The starting design is a 67-residue minibinder with three helices, modelled against a Barstar family protein from Actinomycetota.

Target sequence: MSAGTPPGAPRPPDLTAPAPRGWESVHFAERAPDAEALGAAGVRVAALDAAAIGSKQELMAALSEALEFPDYFGGNWDALDECLRDLGSWHEQRGHAVVIEHGEELWRREPELAGMLVRSWIDAGAAWAEKGVPFHLVFVR

Starting design: MRKLTEEEKEEIKKEIIEIIKALDKYKNDEEKREKLKDKLAKELGKAYKEDPKAFLEIMIEVEEELR

The two are predicted to dock like this:
């Protein structure tokens, strides 16, 4: 019970906890999480700016760059799902978080892309949680 | 763009919780899981797009009820 948190106030997401049911991997926040604190806890934070994303191809390119996907990444949803589950081949991190800055712009302009991204993280978050690894997606306002 | 009523917020919250519980129930049924994930994404998109502040409140309540 937190004396400093008013009743009903939004709580910041706990990005250091695994998401065993998958849906716990997707968050909506007013402000970007503290990447330095998360890094100290072993959670790698990668940020993208949704204001620069207006197509599936641009989203896939941004994700590929932020998460350092292999050159053979096909830029499709099935390929994304495979790459999200195999980040260990690129990094020895205890956890991962992707932060989508200006997230309401993505939901407003490209709701189908935003929705597919949620679907991808639900699956990936649950898979990583079986290994005790936090795996999160944060849409920042 | 209009704000959600309290009744609309409650309906969205209940729908999201129902979908999430169904995802757990049908974890071994790929076809149902895909439909439920699509339905969840659509419900999140509608709520977020119409009133992002209400969406944050809804998701806090969803998390509290599912703990």
């Amino acid at each position: 019970m937190s004396a400093g948190t008013p009743p009903g106030a939004p709580r910041p997401p706990d990005l250091t906890a695994p998401a065993p049911r998958g849906w716990e991997s997707v968050h909506f926040a007013e402000r970007a999480p503290d990447a330095e604190a998360l890094g100290a806890a072993g959670v790698r934070v990668a940020a993208l700016d949704a204001a620069a994303i207006g197509s599936k191809q641009e989203l896939m390119a941004a994700l590929s760059e932020a998460l350092e996907f292999p050159d053979y990444f096909g830029g499709n949803w099935d390929a994304l799902d495979e790459c999200l589950r195999d980040l260990g081949s690129w990094h020895e991190q205890r956890g991962h978080a992707v932060v989508i800055e200006h997230g309401e712009e993505l939901w407003r302009r490209e709701p189908e892309l935003a929705g597919m991204l949620v679907r991808s993280w639900i699956d990936a978050g649950a898979a990583w949680a079986e290994k005790g690894v936090p795996f999160h997606l944060v849409f920042v306002r | 763009m209009r704000k959600l009523t309290e009744e609309e917020k409650e309906e969205i919250k209940k729908e999201i919780i129902e979908i999430i519980k169904a995802l757990d129930k049908y974890k071994n049924d790929e076809e149902k899981r895909e439909k439920l994930k699509d339905k969840l994404a659509k419900e999140l998109g509608k709520a977020y797009k119409e009133d992002p502040k209400a969406f944050l409140e809804i998701m806090i309540e969803v998390e509290e009820e599912l703990r």

The binder's second helix lies along the target's helical surface, with E34 and K37 forming salt bridges to target R119 and D123, and A41, L44 and Y48 resting against target G115, V118 and W107. The third helix covers the strand residue F28 and reaches toward the loop around P10, while the first meets R21 and W23. All structures here are computed models, and every binding outcome is a prediction drawn from them rather than a measurement.

## Design 1: G45->A

Binder G45, in the second helix, only grazes target W107. Carrying G45->A, the binder is predicted to bind better than the starting design. The added methyl group rests on target P111 and E112, and binder K49 gains a salt bridge to E112. Alanine probably fills a small gap while steadying the helix. This becomes the working design.

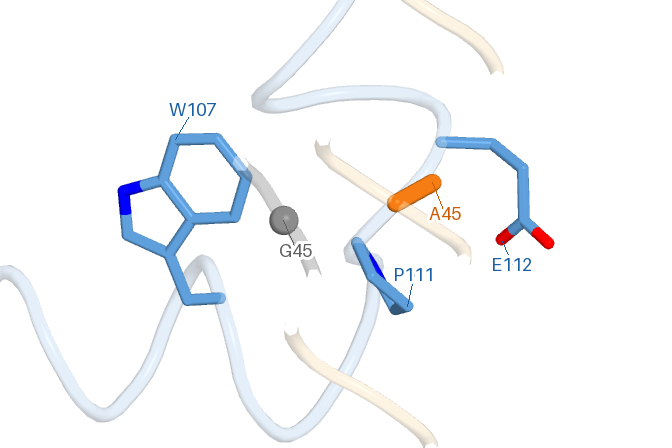
G45->A beside target W107, P111 and E112, with the old side chain gray, the new one orange and target residues blue. The close-ups each come from a single predicted structure, whose polar contacts are dashed; the text counts only contacts that most of the models share.

## Design 2: L56->F

In the working design, L56 of the third helix touches target R141. With L56->F, predicted binding rises sharply. The ring lies among target F28, G103, E104, W107, F139, V140 and R141, where strands meet a helix. A large, flat side chain seems to fill a partly aromatic pocket that leucine leaves mostly empty. The substitution is carried forward.

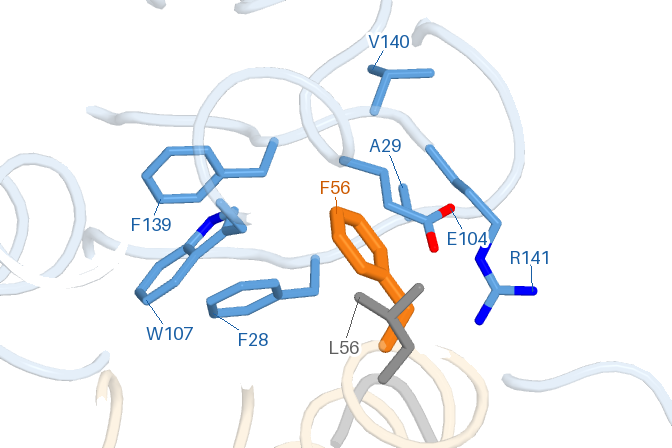
L56->F with target F28, A29, E104, W107 and F139 to R141.

## Design 3: K49->L and R67->Y

Binder K49 touches target P111 and pairs with E112, while the terminal R67 lies against target R11 and hydrogen-bonds to its backbone. Relative to the working design, predicted binding deteriorates with K49->L and R67->Y. L49 keeps only the P111 contact, and Y67 moves to target P13. Either lost polar interaction could be responsible, and neither substitution is kept.

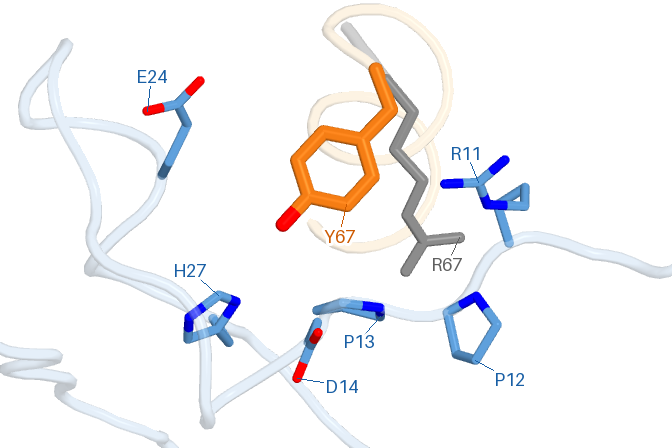
R67->Y with target R11 to D14, E24 and H27.

## Design 4: L44->Y

Binder L44 sits against target W107 and V118. The substitution L44->Y is predicted to reduce affinity. Tyrosine keeps both neighbours and reaches target F28, but binder A45 loses touch with target E112. The bulkier, more polar ring may fit this hydrophobic spot poorly and nudge the helix away, so leucine stays.

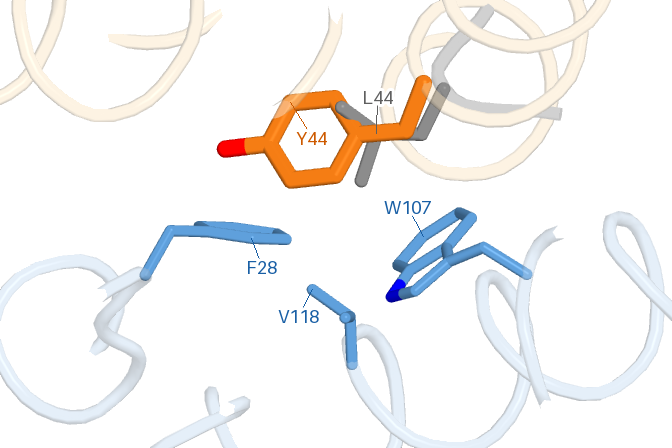
L44->Y with target F28, W107 and V118.

## Design 5: K53->E

Binder K53 makes only glancing contact with target R141. Following K53->E, the target is expected to be bound about as well as by the working design. E53 forms a backbone hydrogen bond with R141 but no salt bridge, which may be why reversing the charge brings no benefit. The substitution is set aside.

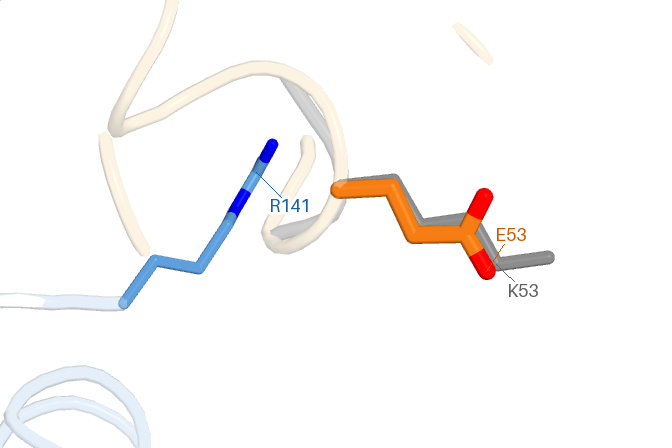
K53->E beside target R141.

## Design 6: M59->Y

Binder M59 lies against target W23 and F28. Carrying M59->Y, the binder is predicted to bind much like the working design. Tyrosine adds contact with target V26 and a backbone hydrogen bond with W23, but the binder shifts on the target, and its D24 loses the salt bridge to target R21. Gains and losses plausibly cancel, and methionine is retained.

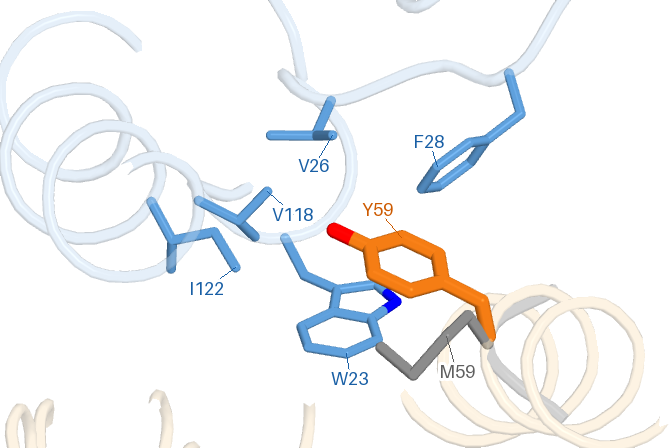
M59->Y, with the old binder laid onto the new pose, near target W23, V26, F28, V118 and I122.

## Design 7: A41->S

Binder A41 rests on target G115 and M116. Given A41->S, computed binding stays level. Serine hydrogen-bonds to the backbone of both residues and touches target R119. Those bonds may only repay the cost of taking a hydroxyl out of water, and the working design keeps alanine.

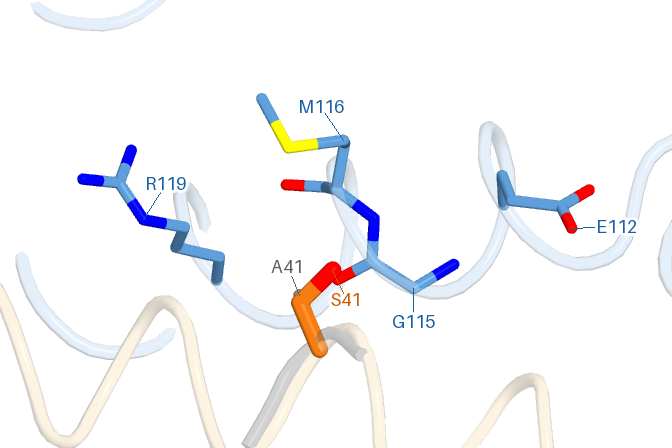
A41->S with target E112, G115, M116 and R119.

## Design 8: F56->Y

Binder F56 occupies the pocket lined by target F28, W107 and F139. With F56->Y, predicted binding is essentially unchanged from the working design. Tyrosine hydrogen-bonds to the backbone of target E104 and F139 and reaches A29, but gives up G103 and W107. The ring common to both residues appears to be what matters, and phenylalanine remains.

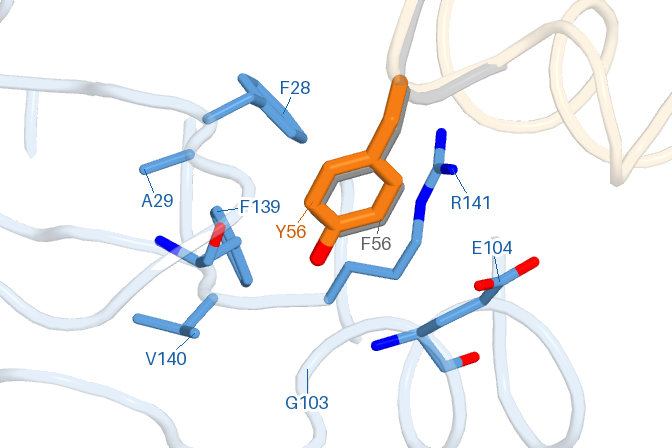
F56->Y with target F28, A29, G103, E104 and F139 to R141.

## Design 9: E34->A

Binder E34 forms a salt bridge with target R119 but also lies near the like-charged D123. In the model, E34->A is neutral for affinity. Alanine has no lasting contact with the target, so an attraction and a repulsion disappear together and may offset each other. The substitution is not adopted.

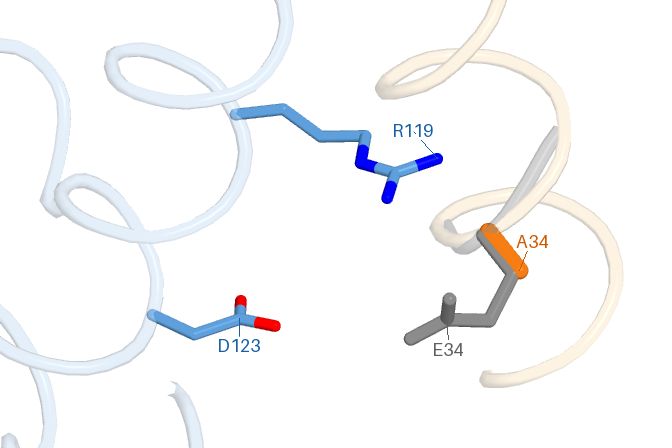
E34->A with target R119 and D123.

## Design 10: E64->F

Binder E64 touches P10 in the target's N-terminal loop. After E64->F, the target should be bound about as well as before, according to the prediction. The ring lies against target G8 and A9 instead, and binder R67 no longer rests on target R11. This stretch seems to offer no pocket that rewards an aromatic group, and E64 stays.

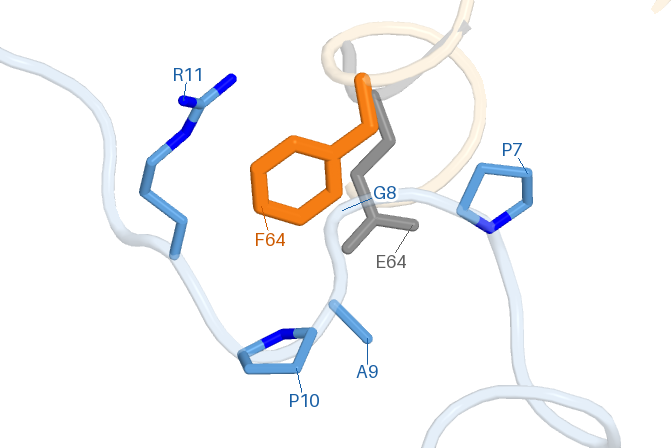
E64->F with target P7 to R11.

## Design 11: K37->Q and R67->Y

Binder K37 lies against target R119 and forms a salt bridge with D123, while R67 holds the backbone of target R11. Carrying K37->Q and R67->Y, the binder is predicted to bind far worse than the working design. Q37 trades the salt bridge for a hydrogen bond, and Y67 leaves R11 for target E24. Design 3 shares R67->Y, which casts suspicion on it, although it is never tested alone. Both substitutions are discarded.

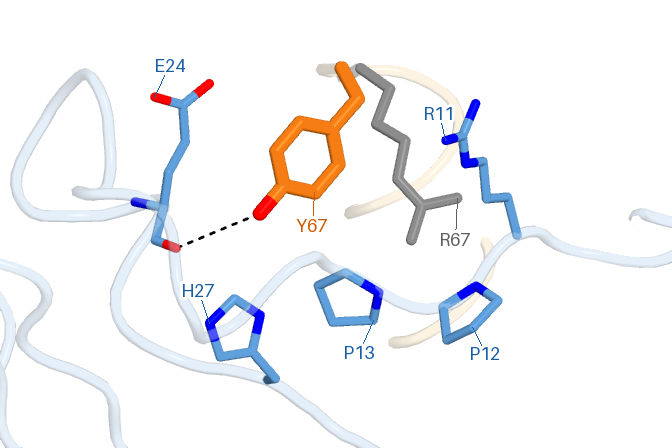
R67->Y with target R11 to P13, E24 and H27.

## Design 12: I12->V and K37->L

Binder I12, in the first helix, has no steady contact with the target, whereas K37 touches target R119 and pairs with D123. With I12->V and K37->L, predicted binding rises. V12 also stays clear of the target. L37 loses the salt bridge but keeps both neighbours and adds target I122. Hydrophobic contact, and removing a positive charge beside R119, could explain the gain, though an indirect effect of V12 cannot be excluded. Both substitutions enter the working design.

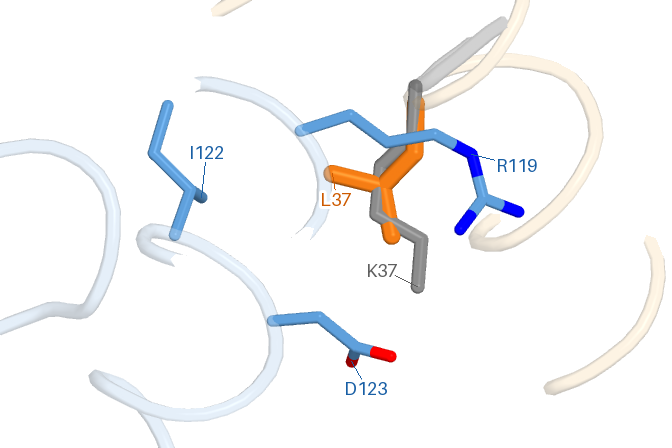
K37->L with target R119, I122 and D123.

## Design 13: L44->M and M59->R

Binder L44 contacts target W107 and V118, and M59 covers target F28. Relative to the working design, modelled binding deteriorates greatly with L44->M and M59->R. Both new side chains reach target W23, and R59 hydrogen-bonds to the backbone of V26. However, binder D24 loses its bonds to target R21 and W23, and L37 parts from target I122. Placing a charge among aromatic residues may be costly, but the two effects cannot be separated. The pair is dropped.

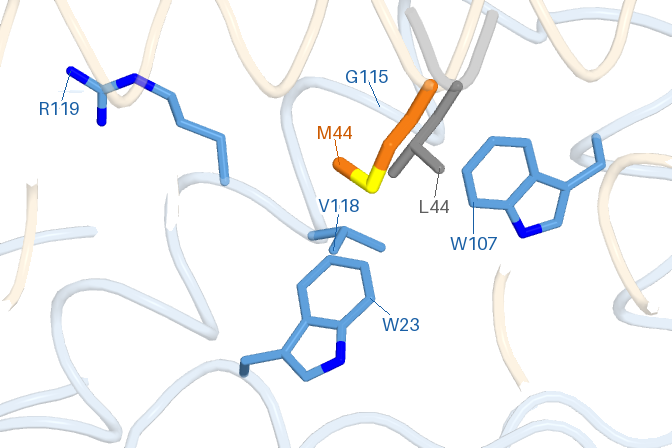
L44->M with target W23, W107, G115, V118 and R119.

## Design 14: D24->G and A45->W

Binder D24 forms a salt bridge with target R21 and a hydrogen bond with W23, while A45 sits against target P111 and E112. Together, D24->G and A45->W are predicted to reduce affinity severely. G24 holds no steady contact. W45 reaches nothing beyond alanine's partners, and binder K49 loses both P111 and E112. Crowding by tryptophan, loss of the aspartate's bonds and a more flexible first helix could each contribute. Neither substitution is retained.

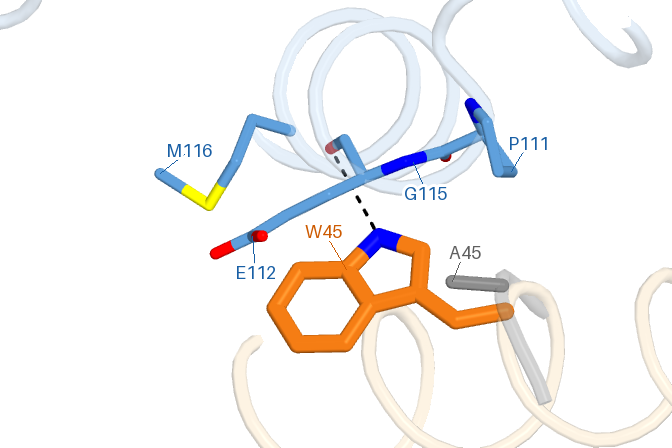
A45->W with target P111, E112, G115 and M116.

## Design 15: Y48->W

Binder Y48 lies against target W107 and R108. Following Y48->W, the target is predicted to be bound about as well as by the working design. Tryptophan adds target E104 and P111 and hydrogen-bonds to the backbone of W107. The contacts do not explain why this brings no gain, and tyrosine is kept.

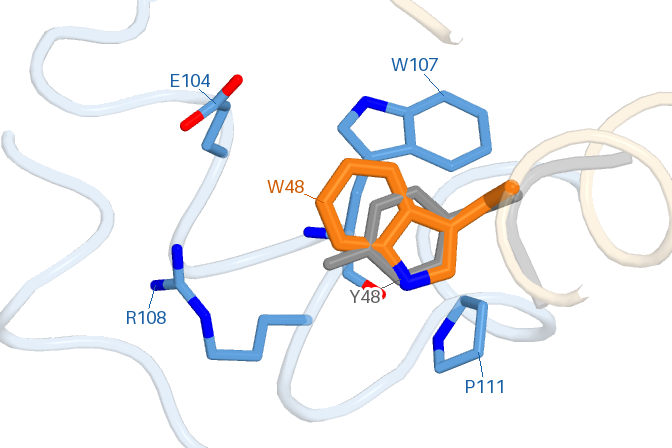
Y48->W with target E104, W107, R108 and P111.

## Design 16: Y48->M

The same tyrosine, over target W107 and R108, is now replaced by a flexible side chain. Carrying Y48->M, the binder is expected to bind much as the working design does. Methionine keeps both contacts and adds target P111. With design 15, this suggests that the site accepts various large, mostly nonpolar residues. The working design is unchanged.

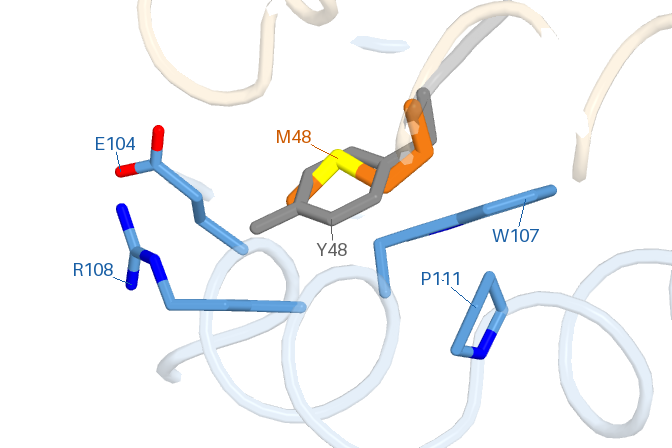
Y48->M with target E104, W107, R108 and P111.

## Design 17: A45->R and E63->T

Binder A45 touches target P111 and E112, and E63 hydrogen-bonds to target H27. Given A45->R and E63->T, predicted binding drops steeply. R45 forms a salt bridge with E112, but binder K49 loses its own, and A41 parts from target M116. T63 lets go of H27 and merely brushes target F28. Excess bulk at position 45, the lost hydrogen bond or both may be responsible, and the pair is rejected.

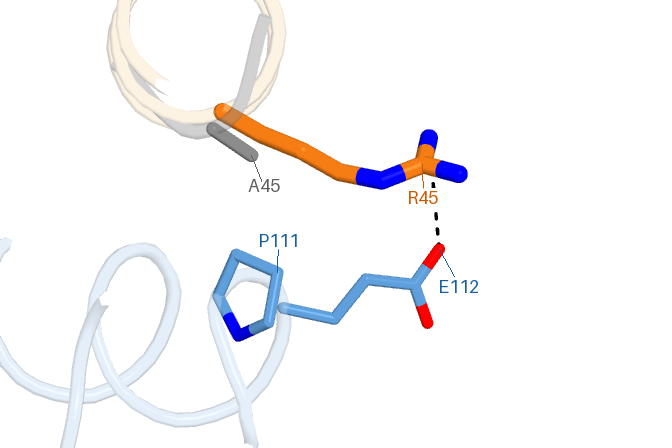
A45->R with target P111 and E112.

## The final design and what the target favors

Design 12 is the best overall. It carries I12->V, K37->L, G45->A and L56->F, and is predicted to bind far better than the starting design, with a confidently modelled interface.

Final design: MRKLTEEEKEEVKKEIIEIIKALDKYKNDEEKREKLLDKLAKELAKAYKEDPKAFFEIMIEVEEELR

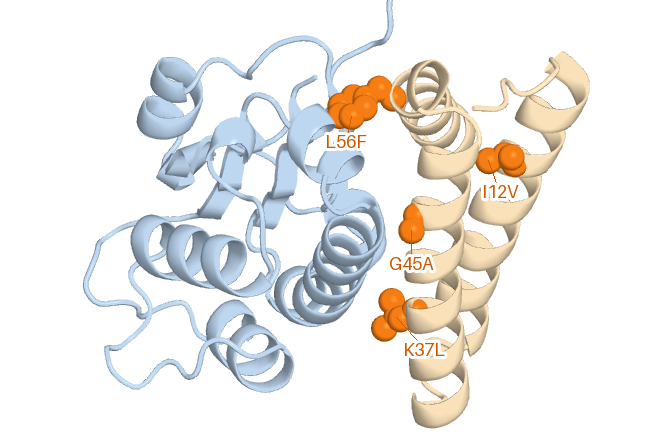
The final complex, with the target pale blue, the binder pale orange and side chains that differ from the start as orange spheres.

Above all, the predictions favor an aromatic ring at binder position 56, either phenylalanine or tyrosine, in the pocket by target F28, W107 and F139. Along the second helix they favor modest side chains: alanine at 45 against target P111 and E112, alanine or serine at 41 over G115, and leucine rather than tyrosine at 44 against W107 and V118. Leucine at 37, beside target I122, also appears suitable, although its benefit is seen only together with V12. Position 48 accepts tyrosine, tryptophan or methionine, and 59 accepts methionine or tyrosine.

Around this core, the favored design keeps polar links from binder D24 to target R21 and W23, K49 to E112, E63 to H27 and R67 to the R11 backbone. The evidence for these comes from paired substitutions, and the D24 salt bridge can be lost without a net predicted cost. With the same caution about pairs, the predictions argue against bulky residues at 45, arginine at 59 and tyrosine at 67. The substitutions tried at 34, 53 and 64 make little difference, and extra hydrogen bonds alone bring no predicted gain. The modelled target chiefly rewards nonpolar side chains sized to the space available, placed without disturbing their neighbours.